# Fitting an antibody to V-type ATP synthase subunit F

How can an antibody grip a surface where charged and oily side chains sit side by side? Burying oily groups is favorable, but covering a charge without giving it a partner is costly. This site on V-type ATP synthase subunit F, from Candidatus Thermoplasmatota, poses that problem across helices, strands and loops.

Target: MREMKVVAYGSRSFLSLMSSLGVEVLIEEGSTSALEDALKGDVGIVLVEEGLEGDVKVKRRRGEIYPIVLRIPRPGVVDEGEVKRYYTLMVRRMLGYAMRL

Starting antibody Fv: VH: QVQLVQSGSELKKPGASVRISCKASGYNDRGYFNNWVRQAPGQGLEWMGWIMEDNDAFTYAQAFTGRFVFSLDTSVNTAYLQINSLEAGDTAVYYCARDRTFYLLQIAYWGQGTLVTVSS VL: QSALTQPPSASGSPGQSVTISCTGTSSDFGDDDVLSWYQQHPGSAPKLIIYEVSKRPSGVPDRFSGSKSGNTASLTVSGLQAEDEADYYCSSDDLGLYEVFGGGTKLTVL

Structure prediction before any mutation:
């Protein structure tokens, strides 16, 4: 869990922002087979650009909470600091939840 | 634009069960966390916990880890609170509330509340 | 386990300013980014009026302002109007796990 990957899915501008935040797995919108392949690994969080949620198909076993799919406003609506804050708060919430198991 | 509409008030006897529904509309801005908040008559707000849309994660505040059950039916965009083995002390208004998509730590959208009265 | 402490009541005359305090521990106010204020009129649901210490949602008048110093947050209502008579709750998020509400403050407009 703590070593799970973060995957970003969205437009080139969205991925540029996610890359600047240190996200390593970056899947461009429309590359749904690449997204599907990335999601087969140990993924903790999927960061998806607003409006592209329908391309993200996640199946979880009963009682599993990962991956968490986070919808992020489009680039230009929010700045890098706001995105980092949102990501950090969600990670803290999910880590807190997992530690109680 | 998001609206949360709750089911109507309930009058119950001790020992019965009740299920409160909370239907969401205007989906573009709603968040993932479906919160429940209790307010006993003349009292303050008491957070009961949340259930997270699309991944089955949940948490209950310690006072609510027994007889209270959260559930979701995403096919009709509805969250549920079931209270089993009702007691007189369960008499309260119960609110559903949701965060916004990007502001997950702020409860921005509230239902109108559902009064549950437990009377012998 | 943490509780947010608010005065049970506050009052002011029309046109004046009133400040409502909300005191917690460092675990309640860790990073300053999770504190909110809610307004509740009788018979109505709470309404979010301040988030992230000092930010106002769209539609909330700028006479509502928030601040925080140490472990005490403050809601200030300036230019007090009759419709501001309501209950006010502060709230914070404990380590991202759950919300904690203050006990509430009944604001009376004299």
């Amino acid at each position: 869990m703590r070593e799970m990957k973060v995957v970003a899915y969205g437009s080139r501008s969205f991925l540029s922002l996610m890359s600047s935040l240190g996200v390593e797995v970056l899947i461009e919108e429309g590359s749904t087979s690449a997204l599907e392949d990335a999601l087969k690994g140990d993924v903790g969080i999927v960061l998806v650009e607003e409006g592209l949620e329908g391309d993200v198909k996640v199946k979880r076993r009963r009682g599993e909470i990962y991956p968490i799919v986070l919808r992020i406003p489009r680039p230009g609506v929010v700045d890098e600091g706001e995105v980092k804050r949102y990501y950090t708060l969600m990670v803290r919430r999910m880590l807190g939840y997992a530690m109680r198991l | 634009q998001v609206q949360l509409v709750q089911s109507g008030s309930e009058l119950k006897k001790p020992g019965a069960s009740v299920r409160i529904s909370c239907k969401a509309s205007g989906y573009n801005d709603r968040g993932y966390f479906n919160n429940w908040v209790r307010q006993a008559p003349g009292q303050g707000l008491e957070w009961m916990g949340w259930i997270m849309e699309d991944n089955d994660a949940f948490t209950y505040a310690q006072a609510f880890t027994g007889r209270f059950v959260f559930s979701l039916d995403t096919s009709v965009n509805t969250a549920y609170l079931q209270i089993n083995s009702l007691e007189a002390g369960d008499t309260a208004v119960y609110y559903c509330a949701r965060d916004r998509t990007f502001y997950l730590l702020q409860i921005a959208y509230w239902g109108q509340g559902t009064l549950v009265t437990v009377s012998s | 386990q943490s509780a947010l402490t608010q005065p049970p009541s506050a009052s002011g005359s029309p046109g004046q300013s009133v400040t409502i305090s909300c005191t917690g521990t460092s675990s309640d106010f860790g990073d300053d980014d999770v504190l909110s204020w809610y307004q509740q009129h009788p018979g109505s649901a709470p309404k979010l009026i301040i988030y992230e210490v000092s930010k106002r949602p769209s539609g909330v008048p700028d006479r509502f302002s928030g601040s925080k110093s140490g472990n005490t947050a403050s809601l200030t209502v300036s230019g007090l109007q009759a419709e501001d008579e309501a209950d006010y709750y502060c709230s914070s998020d404990d380590l991202g796990l759950y919300e904690v509400f203050g006990g509430g403050t009944k604001l009376t407009v004299l």

All structures and effects here are computed predictions, judged at the interface rather than measured. Numbering runs sequentially along each chain. Antibody residues are marked VH or VL; unmarked residues are the target's. Each design is built on and compared with the template, the best design so far.

## VH Y to R at position 32, A to G at 57; VL G to E at 96

Q: The starting antibody has no reliable pose, so its contacts are unknown. What comes of adding charges to CDR-H1 and CDR-L3 and flexibility to CDR-H2?

A: These swaps are predicted to impair binding. The pose remains uncertain, leaving no contacts to explain why.

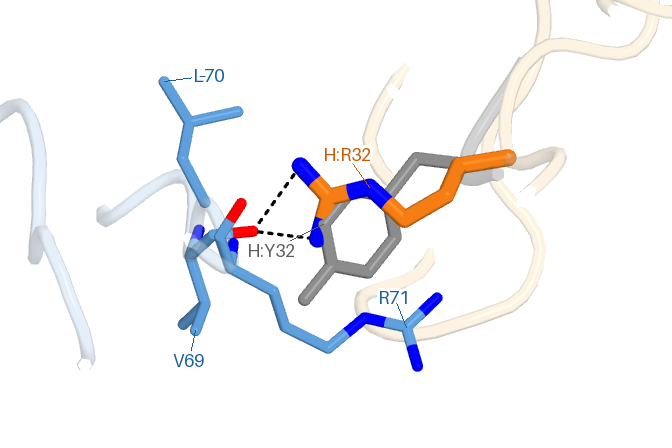
VH Y to R at position 32 with target V69, L70 and R71; close-ups show old side chains gray, new ones orange and target residues blue. In every panel, a dashed line is a polar contact in that particular model; the discussion ignores those that don't recur across predictions.

## VH R to Y at position 30, G to D at 31, Y to G at 32

Q: These CDR-H1 neighbors have no known partners either. What does replacing them together do?

A: Predicted binding is impaired, again without a dependable pose to interpret. The starting antibody remains the template.

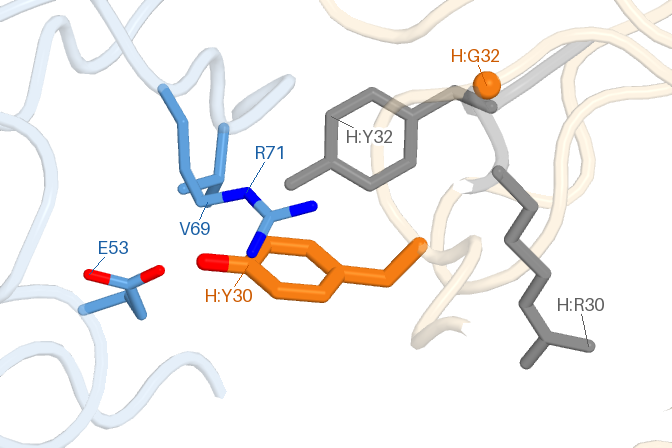
VH R to Y at position 30 and Y to G at 32, old binder overlaid on the new pose, with target E53, V69 and R71.

## VH L to Y at position 105; VL D to N at 93

Q: With contacts still unknown, CDR-H3 gains a ring and CDR-L3 loses a charge. What follows?

A: The pair is predicted to improve binding and becomes the template. A credible pose emerges, with VH Y105 against helical L89 and R93. Tyrosine plausibly suits both leucine and arginine's hydrocarbon stem. VL N93 has no stable contact but could help indirectly.

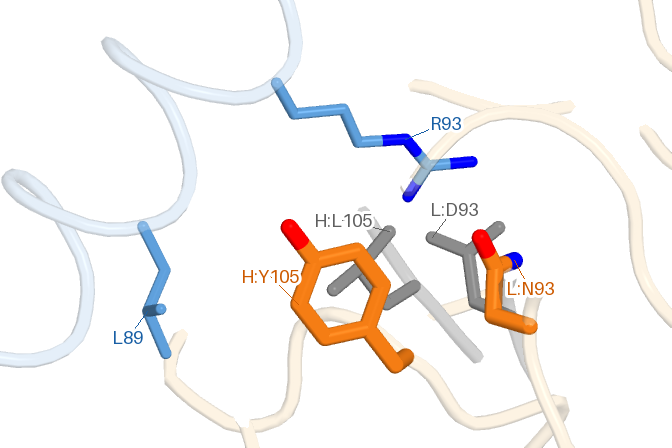
VH L to Y at position 105 and VL D to N at 93, with target L89 and R93.

## VH D to Y at position 54; VL D to F at 31

Q: VH D54 in CDR-H2 forms a salt bridge with strand residue R71, while VL D31 in CDR-L1 has no lasting partner. How do rings compare?

A: They are predicted to improve binding greatly, and both are kept. VH Y54 lies against E50, R71 and P73, hydrogen-bonds to E53 and makes a backbone hydrogen bond to R71. VL F31 rests on R92.

The pose shifts: VH W50 gains R93 and M94, VH N55 gains L70, and VH Y32 leaves L70 and R71. Broader packing probably outweighs the lost salt bridge.

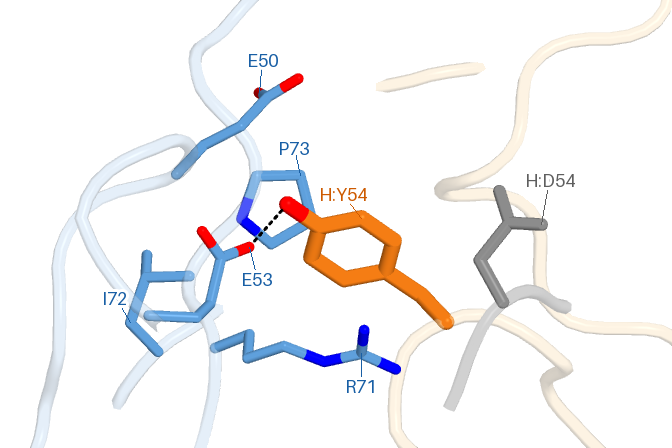
VH D to Y at position 54, old binder overlaid on the new pose, with target E50, E53, R71 and P73.

## VH F to E at position 33, T to W at 59

Q: VH F33 in CDR-H1 covers M90, R93 and M94; VH T59 in CDR-H2 grazes Y97. What do an acid and a large ring do here?

A: They are predicted to impair binding severely. VH E33 pairs with R93 and VH W59 meets R100, but the pose moves, separating VH Y105 from R93 and VL D33 from R85. An acid is probably poor cover for methionines.

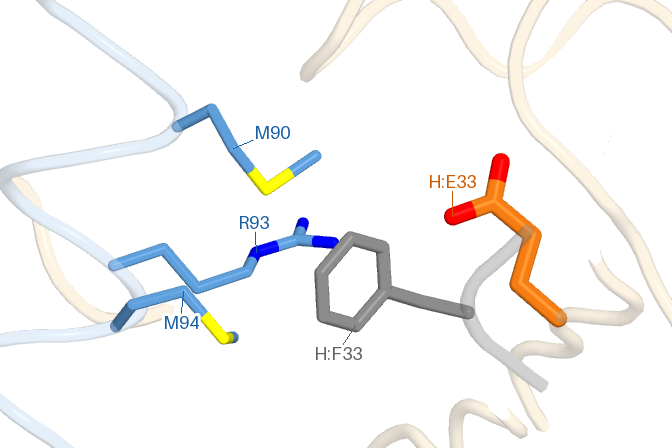
VH F to E at position 33, with target M90, R93 and M94.

## VH W to I at position 50; VL L to V at 97

Q: VH W50 in CDR-H2 contacts R93, M94 and Y97; VL L97 in CDR-L3 contacts G96 and R100. How do smaller hydrophobic residues fare?

A: The model predicts sharply impaired binding and finds no reliable pose. Shorter, beta-branched side chains may fail to reach the helical surface.

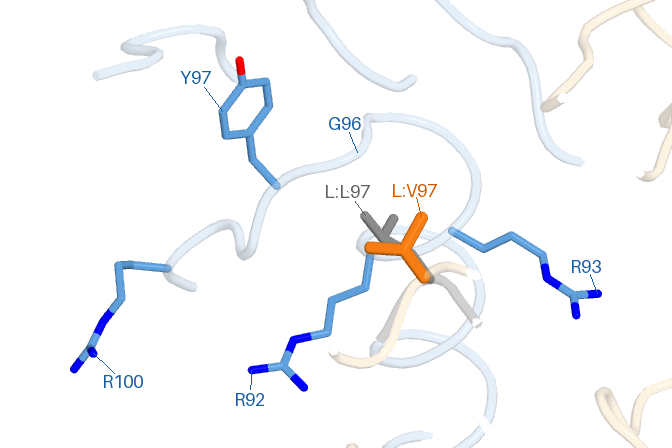
VL L to V at position 97, with target G96, Y97 and R100.

## VH F to I at position 58; VL F to E at 31

Q: VH F58 in CDR-H2 brushes Y97, and VL F31 lies on R92. What happens when both rings are replaced?

A: Binding is predicted to be impaired. VH I58 still brushes Y97, but VL E31 finds no steady partner. VL D32 instead pairs with R92 and touches L89, while VH L104 loses R93. The new salt bridge apparently cannot repay the lost packing.

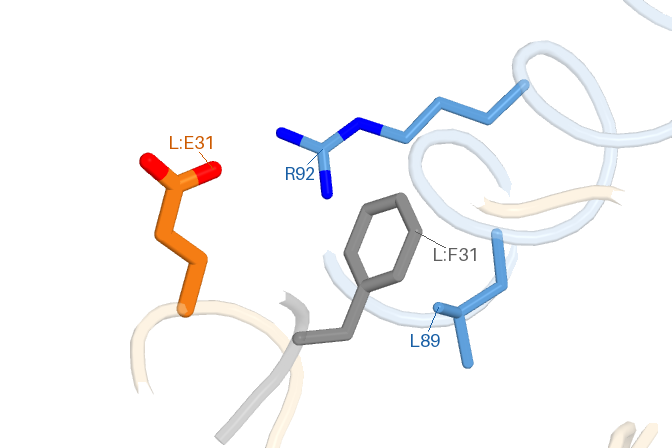
VL F to E at position 31, with target L89 and R92.

## VH N to W at position 55; VL F to Q at 31

Q: VH N55 in CDR-H2 nestles against L70 and R71, hydrogen-bonding to the R71 backbone; VL F31 covers R92. What if the first becomes aromatic and the second polar?

A: This is predicted to impair binding badly, and the pose becomes uncertain. Tryptophan may crowd the strand, while glutamine lacks a broad face for R92.

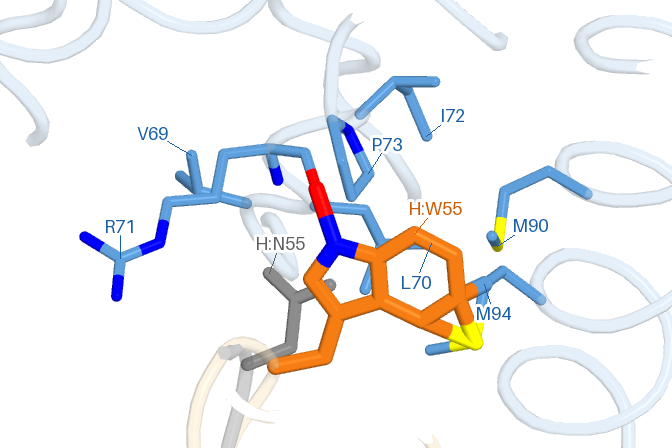
VH N to W at position 55, with target L70, R71 and their neighbors.

## VH R to E at position 30, Y to W at 54; VL G to A at 96, E to L at 99

Q: VH R30 pairs with E50, and VH Y54 spans E50, E53, R71 and P73. In CDR-L3, VL G96 skims R92 and R93, and VL E99 pairs with R93. How does the combination fare?

A: Predicted binding is heavily impaired, with no trustworthy pose. Removing the partners of E50 and R93 is a plausible cause, though tryptophan may also fit differently from tyrosine.

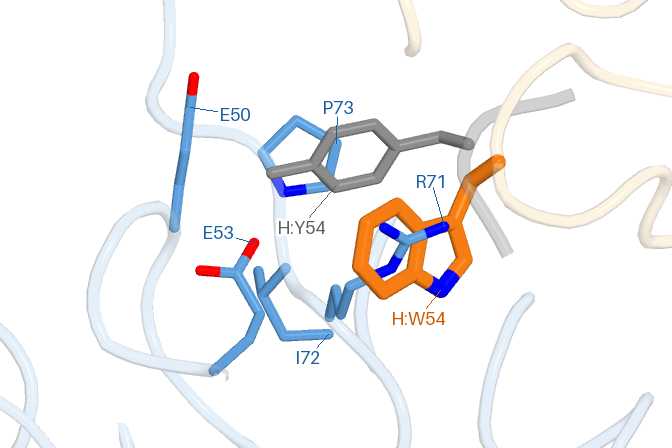
VH Y to W at position 54, overlaid on the template's pose, with target E50, E53, R71 and P73.

## VH D to N at position 99; VL G to N at 96, L to T at 97, Y to R at 98

Q: VH D99 in CDR-H3 pairs with R93, which VL G96 skims along with R92. VL L97 contacts G96 and R100; VL Y98 packs against and hydrogen-bonds to R100. What do these swaps bring?

A: They are predicted to impair binding greatly. Neither asparagine holds a contact, VL T97 moves to R92 and R93, and VL R98 sits near the like-charged R100. In the shifted pose, VH F58 gains Y97, but VH F102 loses P75, VH L104 loses R93 and VL D33 loses R85. Trading attraction for repulsion probably contributes.

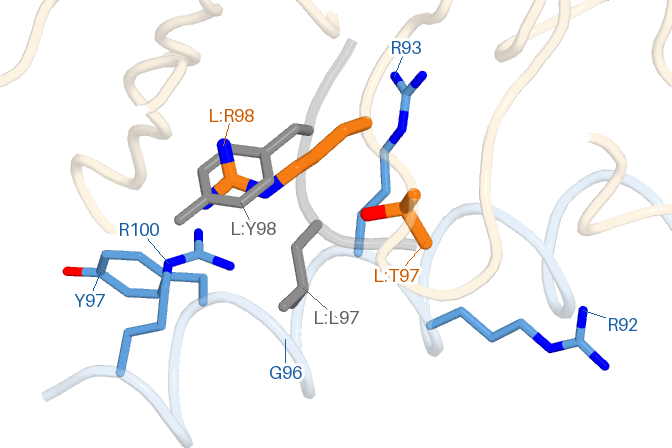
VL L to T at position 97 and Y to R at 98, with target R92, R93, G96 and R100.

## VH Y to E at position 54; VL V to A at 34

Q: VH Y54 rests on E50, R71 and P73; VL V34 in CDR-L1 touches L89. What results from an acid near R71 and a trimmed valine?

A: A large impairment of binding is predicted. VH E54 only grazes V69 and R71, and VL A34 loses L89. The pose shifts, gaining hydrogen bonds to V69 and Y97 and packing on Y86, but VH W50 leaves R93 and M94, and VH N55 leaves L70. Lost packing likely dominates.

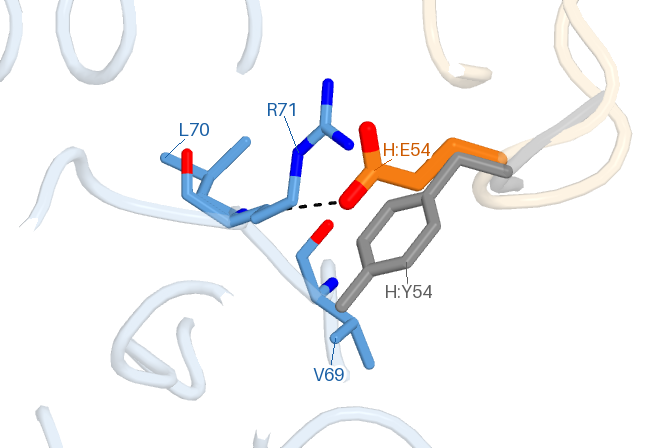
VH Y to E at position 54, old binder overlaid on the new pose, with target V69, L70 and R71.

## VH N to T at position 55, Y to S at 103; VL F to L at 31, Y to F at 98

Q: VH N55 holds L70 and R71, VH Y103 in CDR-H3 contacts V78 and E82, VL F31 meets R92, and VL Y98 meets R100. What is the effect of paring them down?

A: It is predicted to impair binding severely, leaving no dependable pose. Losing rings and hydrogen-bonding groups together may loosen too many anchors.

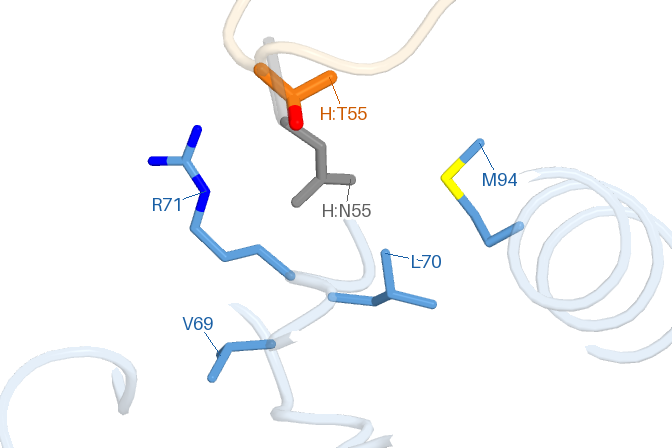
VH N to T at position 55, overlaid on the template's pose, with target L70, R71 and M94.

## VH G to R at position 31, M to F at 52, F to N at 58; VL E to Q at 52

Q: VH G31 skims P73 and M90, VH M52 touches M94, and VH F58 brushes Y97. VL E52 in CDR-L2 forms a salt bridge with R85. Which way does this design go?

A: It is predicted to improve binding and becomes the template. VH R31 pairs with E50 and lies on P73, while VH F52 covers both M90 and M94; these fuller contacts may explain the gain. VH N58 still brushes Y97. VL Q52 stays against R85 and hydrogen-bonds to E82, and VL D32 pairs with R92.

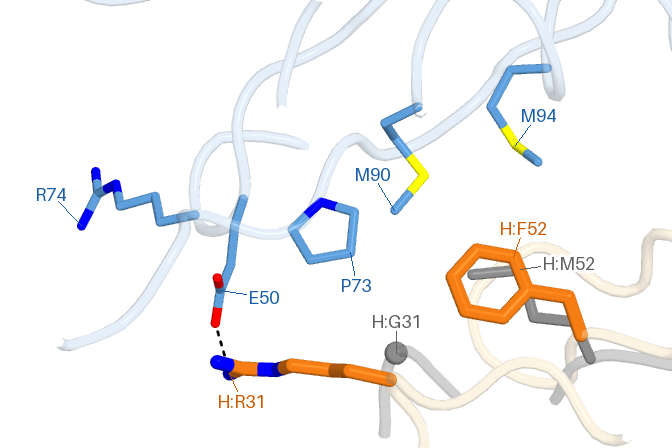
VH M to F at position 52 and G to R at 31, with target E50, P73, M90 and M94.

## VH Y to D at position 54, Y to I at 103; VL Q to R at 52

Q: VH Y54 now contacts R71 and P73, VH Y103 covers V78 and E82, and VL Q52 meets E82 and R85. How do two charges and an isoleucine compare?

A: Predicted binding is greatly impaired. VH D54 pairs with R71 but misses P73, and VH I103 merely grazes Y86. VL R52 pairs with E82 but crowds the positive R85. New salt bridges again seem insufficient to replace aromatic packing.

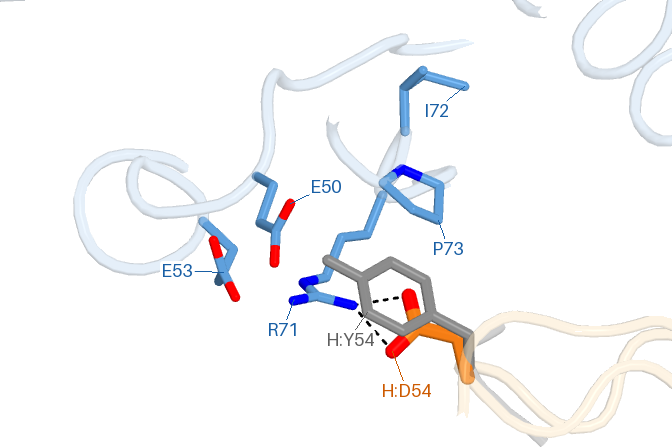
VH Y to D at position 54, with target E50, R71 and P73.

## VH E to P at position 53, A to I at 57; VL D to E at 33

Q: In CDR-H2, VH E53 has no stable partner and VH A57 touches Y97. VL D33 in CDR-L1 has earlier shown a backbone hydrogen bond to R85. What do a proline and two longer side chains do?

A: They are predicted to improve binding and are kept. VH I57 reaches M94 as well as Y97, and VL E33 packs against R85 with a salt bridge, so extra reach probably helps. VH P53 makes no steady contact. VL E99 regains its bridge to R93, although VL D32 loses its bridge to R92 and VL K55 approaches the like-charged R85.

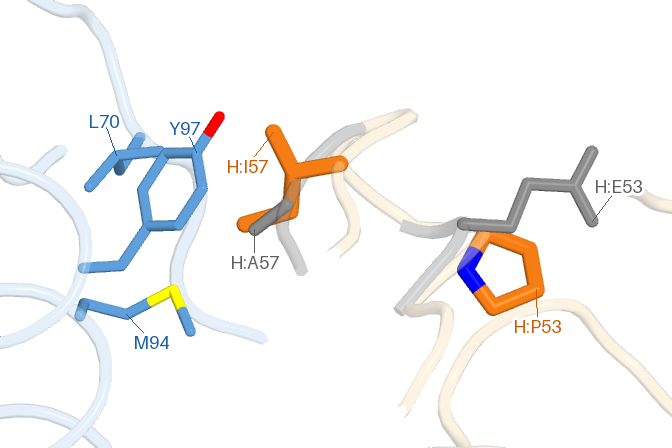
VH A to I at position 57 and E to P at 53, with target L70, M94 and Y97.

## What this target wants

That last template is the best design overall, with a confidently modelled interface and predicted binding far better than the start.

Final sequence: VH: QVQLVQSGSELKKPGASVRISCKASGYNDRRYFNNWVRQAPGQGLEWMGWIFPYNDINTYAQAFTGRFVFSLDTSVNTAYLQINSLEAGDTAVYYCARDRTFYLYQIAYWGQGTLVTVSS VL: QSALTQPPSASGSPGQSVTISCTGTSSDFGFDEVLSWYQQHPGSAPKLIIYQVSKRPSGVPDRFSGSKSGNTASLTVSGLQAEDEADYYCSSNDLGLYEVFGGGTKLTVL

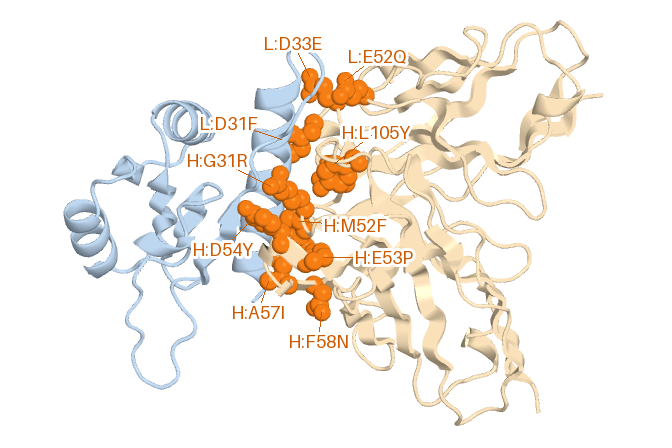
The final complex, with target pale blue, antibody pale orange and side chains changed from the start as orange spheres.

Because swaps always come in groups, individual preferences are inferences. The predictions favor large hydrophobic side chains over the helical patch of L89, M90, R93, M94 and Y97: VH F33, W50, F52, I57, L104 and Y105, supported by VL V34 and L97. They favor tyrosine and asparagine at VH 54 and 55 along L70, R71 and P73, aromatic VH F102 and Y103 around P75, V78 and E82, and VL F31 against R92.

Charges appear most useful alongside that packing: VH R31 with E50, VL E33 with R85, and VL E99 with R93. Neutral VL Q52 suits the oppositely charged E82 and R85. The predictions argue against trading packed rings for acids, shrinking hydrophobic anchors, replacing VH N55, or adding arginine beside R85 or R100.